# Trial replacements in a minibinder against an electron transfer subunit domain

The target is the iron-sulphur cluster binding domain-containing protein of the dihydroorotate dehydrogenase electron transfer subunit, from Anaerolineaceae. The binder is a minibinder of 85 residues. Structures and outcomes alike are computed: a prediction model judges each interface, and no assay has measured any of them.

Target sequence: MRANFILDQIFAAPIEGEVFLRLAGSERLPLTAGQLWLGVSDPLSELLPTALYPAMDEEGQWYLAGSIPSEWQPGDRLNLRGPVGRGFTLPRTSRRVACVSLDERMYYLSPLMRQAFLQAAEVVYCGPPTPIRLPPWVEMFTLDQWQEWWEWAEYIAVQGSLLAVGTFFNRLAEKFLPDSRRVPIEVLIHSQIPCGGMAECGVCAVPTRRKWLLICRNGAVFDGYQLDWSVIEG

Starting design: SGETAPFFIAPGLTEEQQEQALKEIFGAFGAEAEIKEAEQISENIMRYRAIVKSEEGRTYNVEATVDMEEDLLSIPLEVILKLLN

Here is the predicted structure of the unmutated complex.
Amino acid sequence: MRANFILDQIFAAPIEGEVFLRLAGSERLPLTAGQLWLGVSDPLSELLPTALYPAMDEEGQWYLAGSIPSEWQPGDRLNLRGPVGRGFTLPRTSRRVACVSLDERMYYLSPLMRQAFLQAAEVVYCGPPTPIRLPPWVEMFTLDQWQEWWEWAEYIAVQGSLLAVGTFFNRLAEKFLPDSRRVPIEVLIHSQIPCGGMAECGVCAVPTRRKWLLICRNGAVFDGYQLDWSVIEG
Amino acid sequence: SGETAPFFIAPGLTEEQQEQALKEIFGAFGAEAEIKEAEQISENIMRYRAIVKSEEGRTYNVEATVDMEEDLLSIPLEVILKLLN
């Protein structure tokens, strides 16, 4: 879809350089964790769109989050395009859900953790200390404690930059993706699209076993078994 | 061999703005682009030929397209992968 919204408020995200955007009328948006949205405020100066990802605060409020042009201010009109990709596809039958954050951007996984809880699933978080307080029904682990929940999980969601994801999986490929038990693993790979961030921290293209997939076309969430980590140095 | 990397661009860009967007995309990979040709190949498709010079001084002859209906700028994937290397 493509629609115009008024930028109501801009909040600092817990991560330096990121913000949470609240849009007037955003209740009309069917937001799902792991979708990609593309925003343009002034097409005369913004030749490339800004990538925005659904996020949730500790109170369950939805936002679009990302790194935005400094010229964006409350009251501005924002043209949104999206969603790009389906996002995370948590099975309704999953009762043991693990959410892995490879950096402090766990707020991209918060909507999925809430979705899992609302379907009566047990929820584990694995990642660095959270900048946003997690609900008491989330069991927390550090990244080096992944073995505590690995065999327990029925669904695993991972988020991080392409490099962080590649590094993590390359180190633990045989332990993290065993052939003997294939639970769904979905990976949110975020990059700062448009081009300002693509060459520095991630790419618009993500390698798979058969071909390169494009974040701008295919969305930011990928099947963890389809990704080819051998082409990513970590 | 024919695969392309699409980049979303802002809607309603003029030819001059499309050329600048192409330059900005390559600039994000540390490369400089010089537009050599621009041709409208259909009502909604522009084709651009550019000479692209990487940070290391390697040059590439690149054909890119802009789809003005979908607001997509497409670059050969092999070029993007070479610039990332």

In its modelled pose, the starting design meets the target with three regions. The first strand and the loop after it (Pro6 to Leu13) lie along a mostly greasy surface. There Phe8 touches the target's Leu38, Pro49, Arg81, Val84 and Cys216, and Ala10 pairs backbone to backbone with the target's Leu47. The first helix adds Gln17, Gln20 and Ala21 against Leu47, and Ile25 against Leu48. The second helix sets Leu77 and Leu81 against the target's Trp212, and Leu84 against Val203. Between these greasy patches is a charged one, where the binder's Glu70 and Asp71 face the target's Arg2 and Arg81.

Each trial below changes one or two residues of the running best, which at first is this starting design. A replacement is carried forward only if the prediction improves.

**Trial 1.** The replacements are threonine 4 to leucine, in the first strand, and glycine 30 to asparagine, in a loop. Together they are predicted to be neutral for binding, so the running best stays as it is. Residue 4 only grazes the target's Leu214, both as threonine and as leucine, and residue 30 has no steady contact in either form. Phe8 loses its touch on Val84, with no clear effect on the result. The likely reason for the flat outcome is that both positions lie at or beyond the edge of the interface.

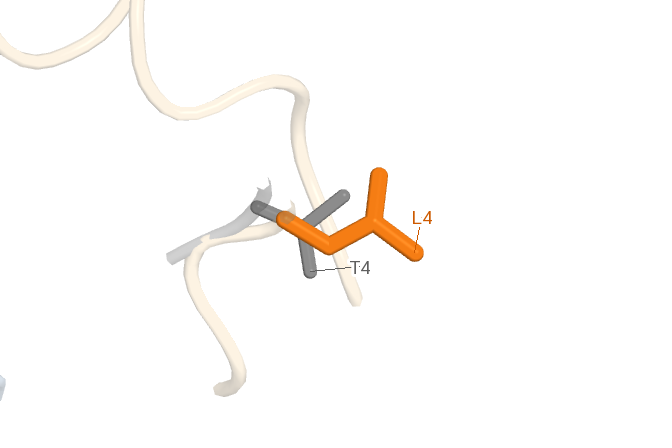
Threonine 4 to leucine, with the old side chain in gray and the new one in orange; no target residue is close enough to be drawn. In every panel, a dashed line is a polar contact in that particular model; some don't hold up in repeat predictions, and the text doesn't count them.

**Trial 2.** The replacements are alanine 5 to lysine and proline 6 to glutamate, neighbors in the first strand. Against the running best, the pair is predicted to leave a far poorer binder, and it is dropped. Beforehand, Ala5 lightly touches the target's Cys204 and Leu214, while Pro6 rests on Leu214 and Arg217. Afterwards the model can no longer place the binder with confidence, so there are no new contacts to read. A plausible reason is that two charged side chains are a poor match for a surface that includes Leu214, though the trial cannot say which replacement matters more.

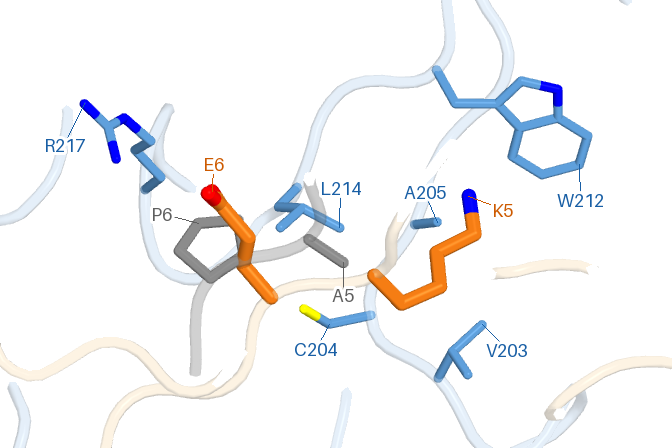
Alanine 5 to lysine and proline 6 to glutamate, near the target's Val203, Cys204, Ala205, Trp212, Leu214 and Arg217.

**Trial 3.** The replacement is alanine 21 to valine, in the first helix. Predicted affinity of the binder for the target decreases greatly, with the running best as reference, and alanine is kept. Ala21 sits against the target's Leu47. With valine there, the model loses its confident placement of the binder. Valine is just as greasy as alanine but bulkier, so the likeliest problem is a lack of room.

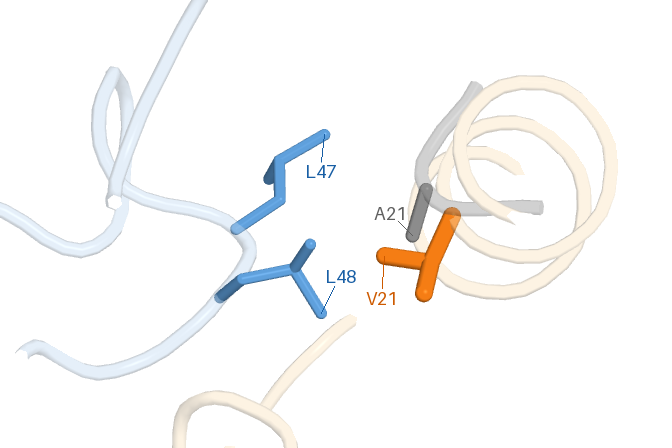
Alanine 21 to valine, beside the target's Leu47 and Leu48.

**Trial 4.** The replacements are glutamine 20 to threonine and isoleucine 25 to serine, both in the first helix. The pair is predicted to be strongly unfavorable for binding, and the running best stands. Gln20 lies against the target's Leu47 and Ile25 against Leu48; after the change, no reliable pose remains. Both new side chains are smaller, and serine is also polar where isoleucine is greasy, so lost contact with the two leucines may explain the drop. The two effects cannot be separated here.

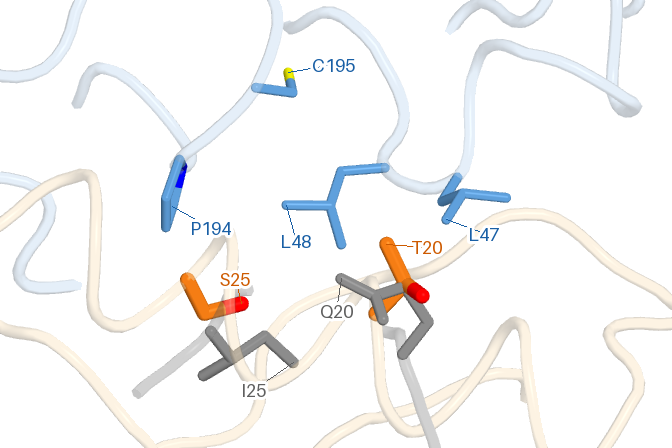
Glutamine 20 to threonine and isoleucine 25 to serine, near the target's Leu47, Leu48, Pro194 and Cys195.

**Trial 5.** The replacement is phenylalanine 8 to proline, in the first strand. Against the running best, it is predicted to leave a better binder, and it becomes part of the new running best. Phe8 reaches the target's Leu38, Pro49, Arg81, Val84 and Cys216; Pro8 keeps only Leu38, Pro49 and Cys216. Around it, the backbone of Ile9 gains a hydrogen bond to Arg81, while the backbone of Glu70 gives up its bond to Arg81 and forms one to Arg2. The smaller side chain may let the strand settle into this new arrangement, which would offset the contacts it gives up.

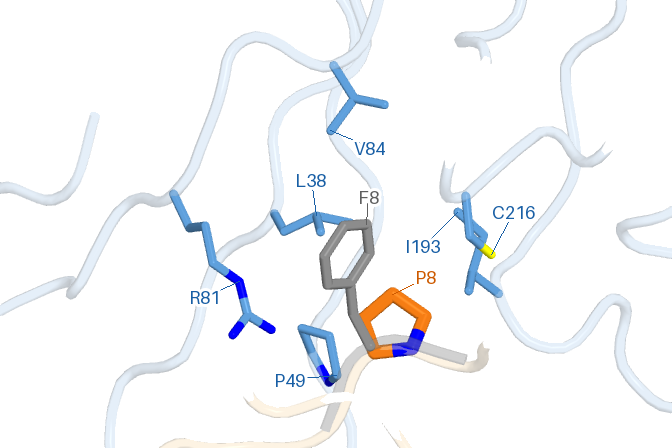
Phenylalanine 8 to proline, near the target's Leu38, Pro49, Arg81, Val84, Ile193 and Cys216.

**Trial 6.** The replacement is phenylalanine 29 to tyrosine, near the end of the first helix. Predicted affinity, with the running best as reference, is maintained, so phenylalanine stays. Phe29 has no steady contact with the target, whereas the side chain of Tyr29 forms a hydrogen bond to the backbone of Gly202. Ala5 also comes to rest on Leu214. The contacts alone would suggest a gain, and they do not explain why none is predicted.

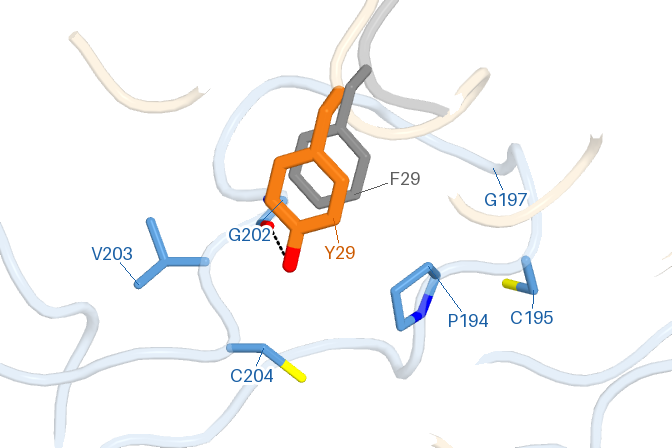
Phenylalanine 29 to tyrosine, near the target's Pro194, Cys195, Gly197, Gly202, Val203 and Cys204.

**Trial 7.** The replacements are arginine 58 to glutamate, in the fourth strand, and leucine 77 to tryptophan, in the second helix. The pair is predicted to be favorable for binding, and both are carried forward. Residue 58 has no steady contact with the target in either form. Leu77 touches only the target's Trp212, while Trp77 covers Ala205, Trp212, Leu213 and Leu214, and Phe7 now reaches Leu214 too. The larger aromatic surface of tryptophan probably accounts for much of the gain, but a contribution from Glu58 cannot be ruled out.

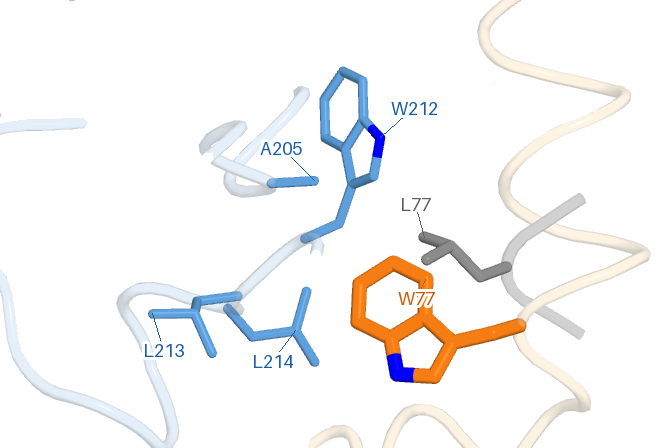
Leucine 77 to tryptophan, near the target's Ala205, Trp212, Leu213 and Leu214.

**Trial 8.** The replacements are glutamate 69 to alanine and glutamate 70 to lysine, in the loop before the fifth strand. Against the running best, the pair is predicted to leave a poorer binder, and it is dropped. Glu69 grazes the target's Arg2, and the backbone of Glu70 bonds to the same residue. Afterwards Ala69 has no steady contact, Lys70 only brushes Arg2 and Arg81, and Trp77 leaves Leu213. New touches by Ile9 on Leu48 and Ala28 on Pro194 do not make up for this. Removing two negative charges and adding a positive one beside two arginines is a likely cause.

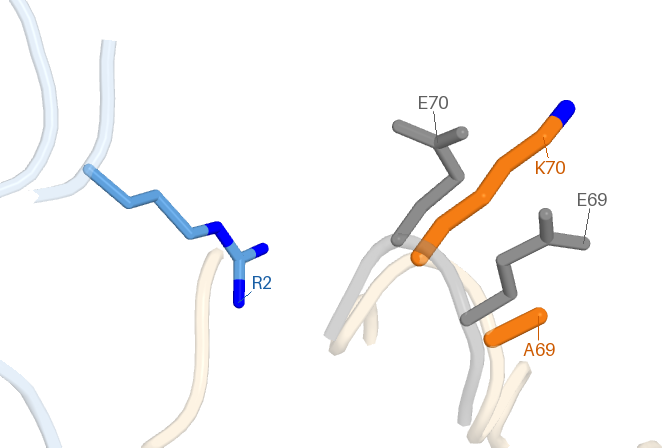
Glutamate 69 to alanine and glutamate 70 to lysine, near the target's Arg2.

**Trial 9.** The replacements are glutamate 24 to glutamine, in the first helix, and tryptophan 77 back to leucine, in the second. Predicted affinity decreases relative to the running best, which is kept. Gln24 settles on the target's Leu48, where Glu24 only grazes Leu47 and Leu48. Leu77 keeps Trp212 but gives up Ala205, Leu213 and Leu214. Elsewhere, Asp71 gains a salt bridge with Arg81, while Phe7, Gln20 and Phe29 each lose a contact. The smaller surface at position 77 is the likelier reason, though this trial alone does not isolate it.

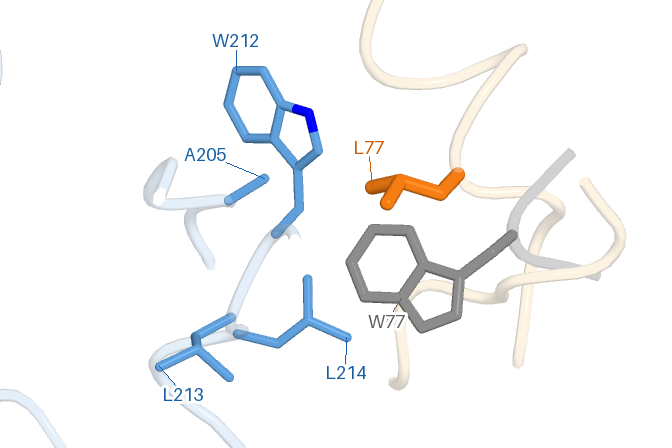
Tryptophan 77 to leucine, near the target's Ala205, Trp212, Leu213 and Leu214.

**Trial 10.** The replacement is aspartate 71 to glutamine, in the fifth strand. It is predicted to be unfavorable for binding, and aspartate stays. Asp71 forms a salt bridge with the target's Arg2, and its backbone bonds to Arg81. Gln71 keeps a hydrogen bond to Arg2 but not the link to Arg81, and Leu84 drops its contact with Val203. Glutamine carries no charge, so it cannot replace the salt bridge, which probably explains at least part of the loss.

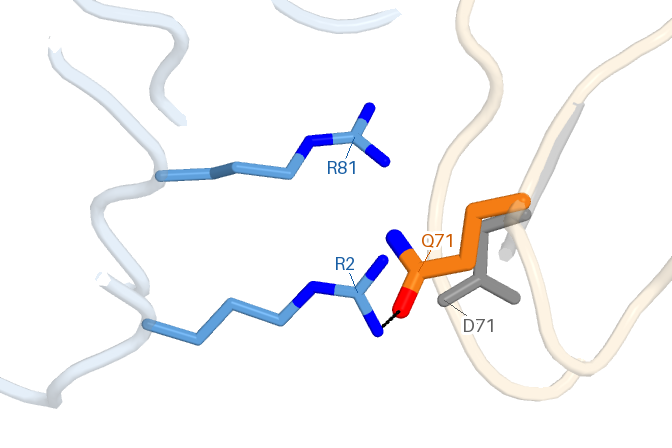
Aspartate 71 to glutamine, near the target's Arg2 and Arg81.

**Trial 11.** The replacements are glutamine 17 to glycine, at the start of the first helix, and leucine 72 to alanine, in the fifth strand. Against the running best, the pair is predicted to leave a poorer binder and is not adopted. Gln17 rests on the target's Leu47 and its side chain bonds to the backbone of Pro43; Gly17 only grazes Leu47. Leu72 lies on Arg217, and Ala72 has no steady contact. Pro8, Ile9 and Pro11 pick up small contacts, evidently not enough. Both replacements trim away side chain, so lost contact is the natural inference, with the shares unknown.

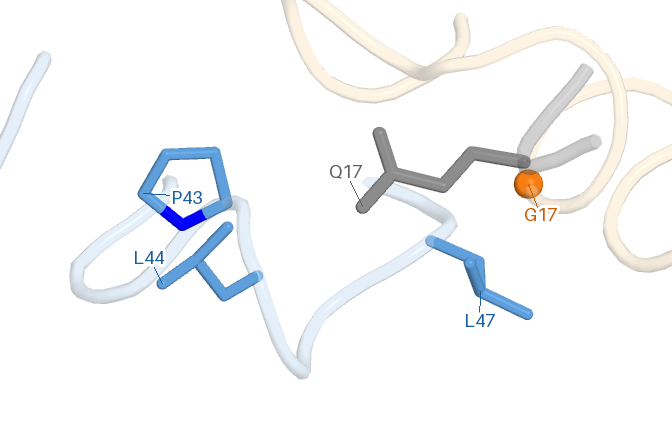
Glutamine 17 to glycine, near the target's Pro43, Leu44 and Leu47.

**Trial 12.** The replacement is glutamate 24 to arginine, in the first helix. Predicted affinity is maintained, with the running best as reference, and glutamate is kept. Either side chain merely grazes the target's Leu47 and Leu48. Trp77 loses Ala205 and Leu213, and Leu84 loses Val203, yet the prediction hardly moves, which the contacts do not explain. At position 24 itself, reversing the charge seems to matter little, probably because the side chain is only lightly engaged.

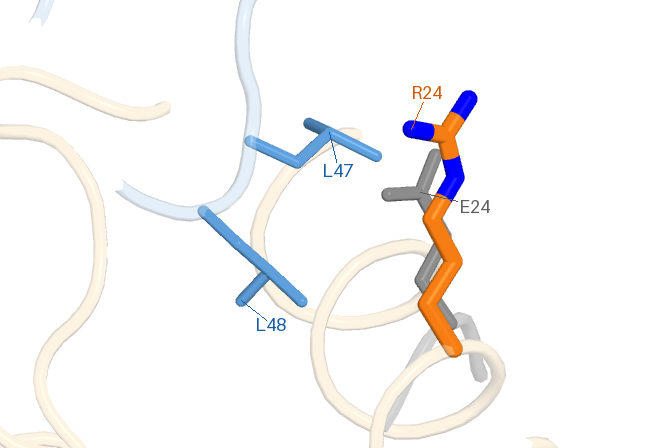
Glutamate 24 to arginine, near the target's Leu47 and Leu48.

**Trial 13.** The replacement is alanine 21 to leucine, in the first helix. It is predicted to be strongly unfavorable for binding, and alanine remains. In the running best, Ala21 lightly touches the target's Leu47 and Leu48; with leucine, the model finds no dependable placement. As with valine at this position, the added bulk is the probable cause, since leucine is greasy enough to suit its neighbors.

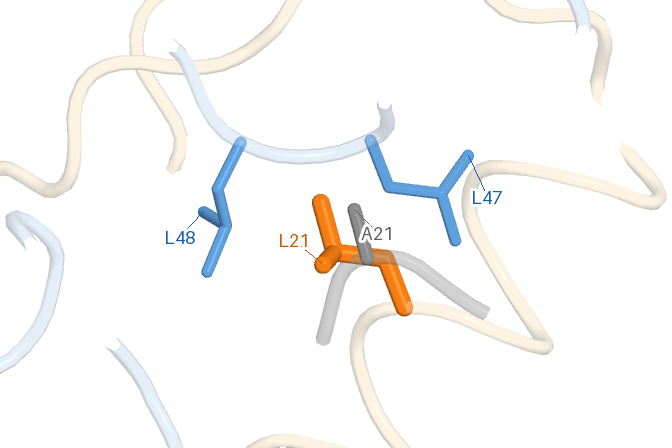
Alanine 21 to leucine, beside the target's Leu47 and Leu48.

**Trial 14.** The replacement is glutamate 24 to glutamine, this time alone. Against the running best, it is predicted to leave an essentially unchanged binder, so glutamate stays. Both side chains just graze the target's Leu47 and Leu48, and Gln20 loses its contact with Leu47. Charge again appears to count for little here. The result also strengthens the case that the loss in trial 9 came mainly from removing Trp77.

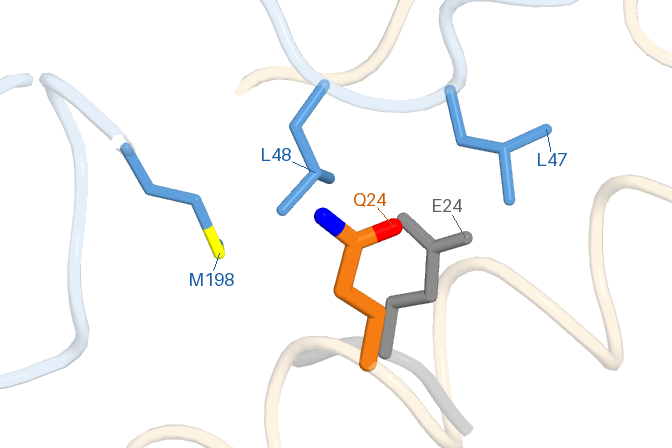
Glutamate 24 to glutamine, near the target's Leu47, Leu48 and Met198.

**Trial 15.** The replacements are alanine 5 to valine, in the first strand, and glutamine 17 to arginine, in the first helix. Predicted affinity decreases against the running best, and neither is kept. Val5 makes a fuller contact with the target's Leu214 than Ala5 does. Arg17 still lies on Leu47, but its side chain bonds to the backbone of Leu44 instead of Pro43. Meanwhile Phe7 loses Leu214, and Trp77 loses both Leu213 and Leu214. Perhaps the bulkier Val5 crowds its neighbors off Leu214, but the effect of Arg17 cannot be separated.

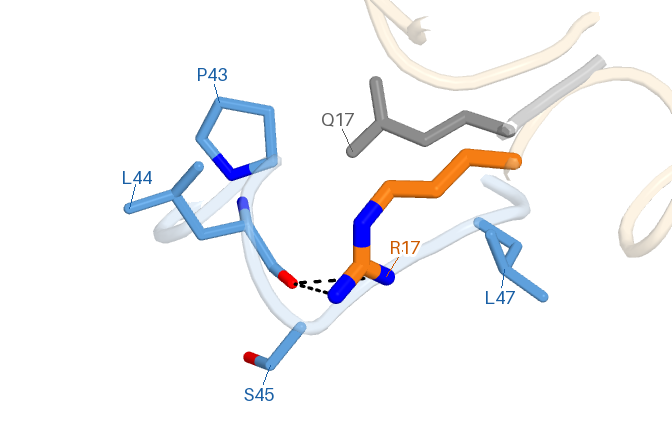
Glutamine 17 to arginine, near the target's Pro43, Leu44, Ser45 and Leu47.

**Trial 16.** The replacements are proline 8 back to phenylalanine, in the first strand, and aspartate 71 to glycine, in the fifth. The pair is predicted to be strongly unfavorable for binding, and the running best stands. Pro8 touches the target's Leu38, Pro49 and Cys216, while Asp71 holds Arg2 by a salt bridge and Arg81 through its backbone. With both changed, no confident pose survives. Glycine has no side chain to pair with Arg2, a likely part of the cause, but the share due to Phe8 is unknown.

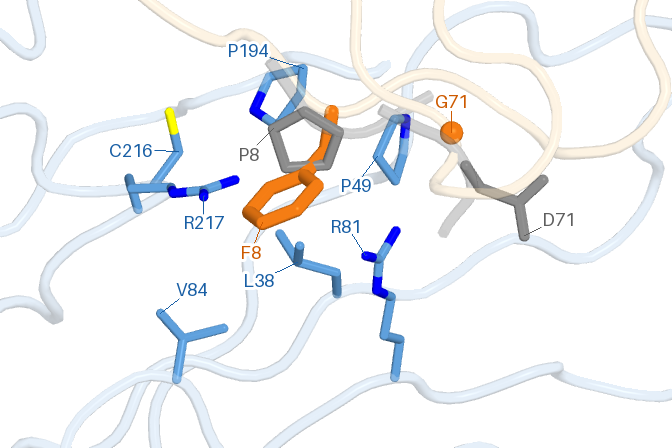
Proline 8 to phenylalanine and aspartate 71 to glycine, near the target's Leu38, Pro49, Arg81, Val84, Pro194, Cys216 and Arg217.

The overall best is therefore the starting design with proline 8, glutamate 58 and tryptophan 77. It is predicted to be a far better binder than the start.

Final design: SGETAPFPIAPGLTEEQQEQALKEIFGAFGAEAEIKEAEQISENIMRYRAIVKSEEGETYNVEATVDMEEDLLSIPWEVILKLLN

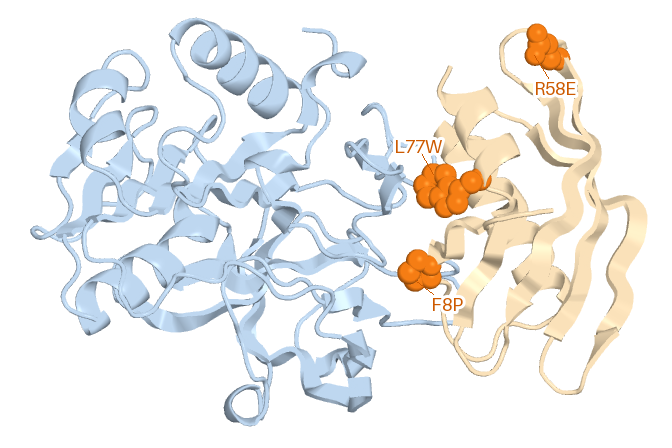
The whole final complex, with the target in pale blue, the binder in pale orange, and the side chains that differ from the start as orange spheres.

**What this target wants from a binder**

The predictions favor a broad, greasy contact at the target's Trp212, Ala205, Leu213 and Leu214. Binder position 77 serves it best with a large aromatic side chain: tryptophan came in with a gain, and going back to leucine came with a loss, though each time alongside another replacement. Beside the target's Leu47 and Leu48, position 21 needs to stay small, since both valine and leucine fail there. Positions 20 and 25 seem to need their glutamine and isoleucine, and position 17 its glutamine, although none of these was tested alone. Position 24 tolerates a change of charge.

Near Leu38, Pro49 and Cys216, compact proline is favored over phenylalanine at position 8. Facing Arg2 and Arg81, position 71 calls for a negative charge, and a positive one at position 70 is best avoided. Charged side chains at positions 5 and 6, near Leu214, also look unwise, though they were tried only as a pair. Finally, an added contact is no guarantee of a better prediction, as tyrosine 29 shows.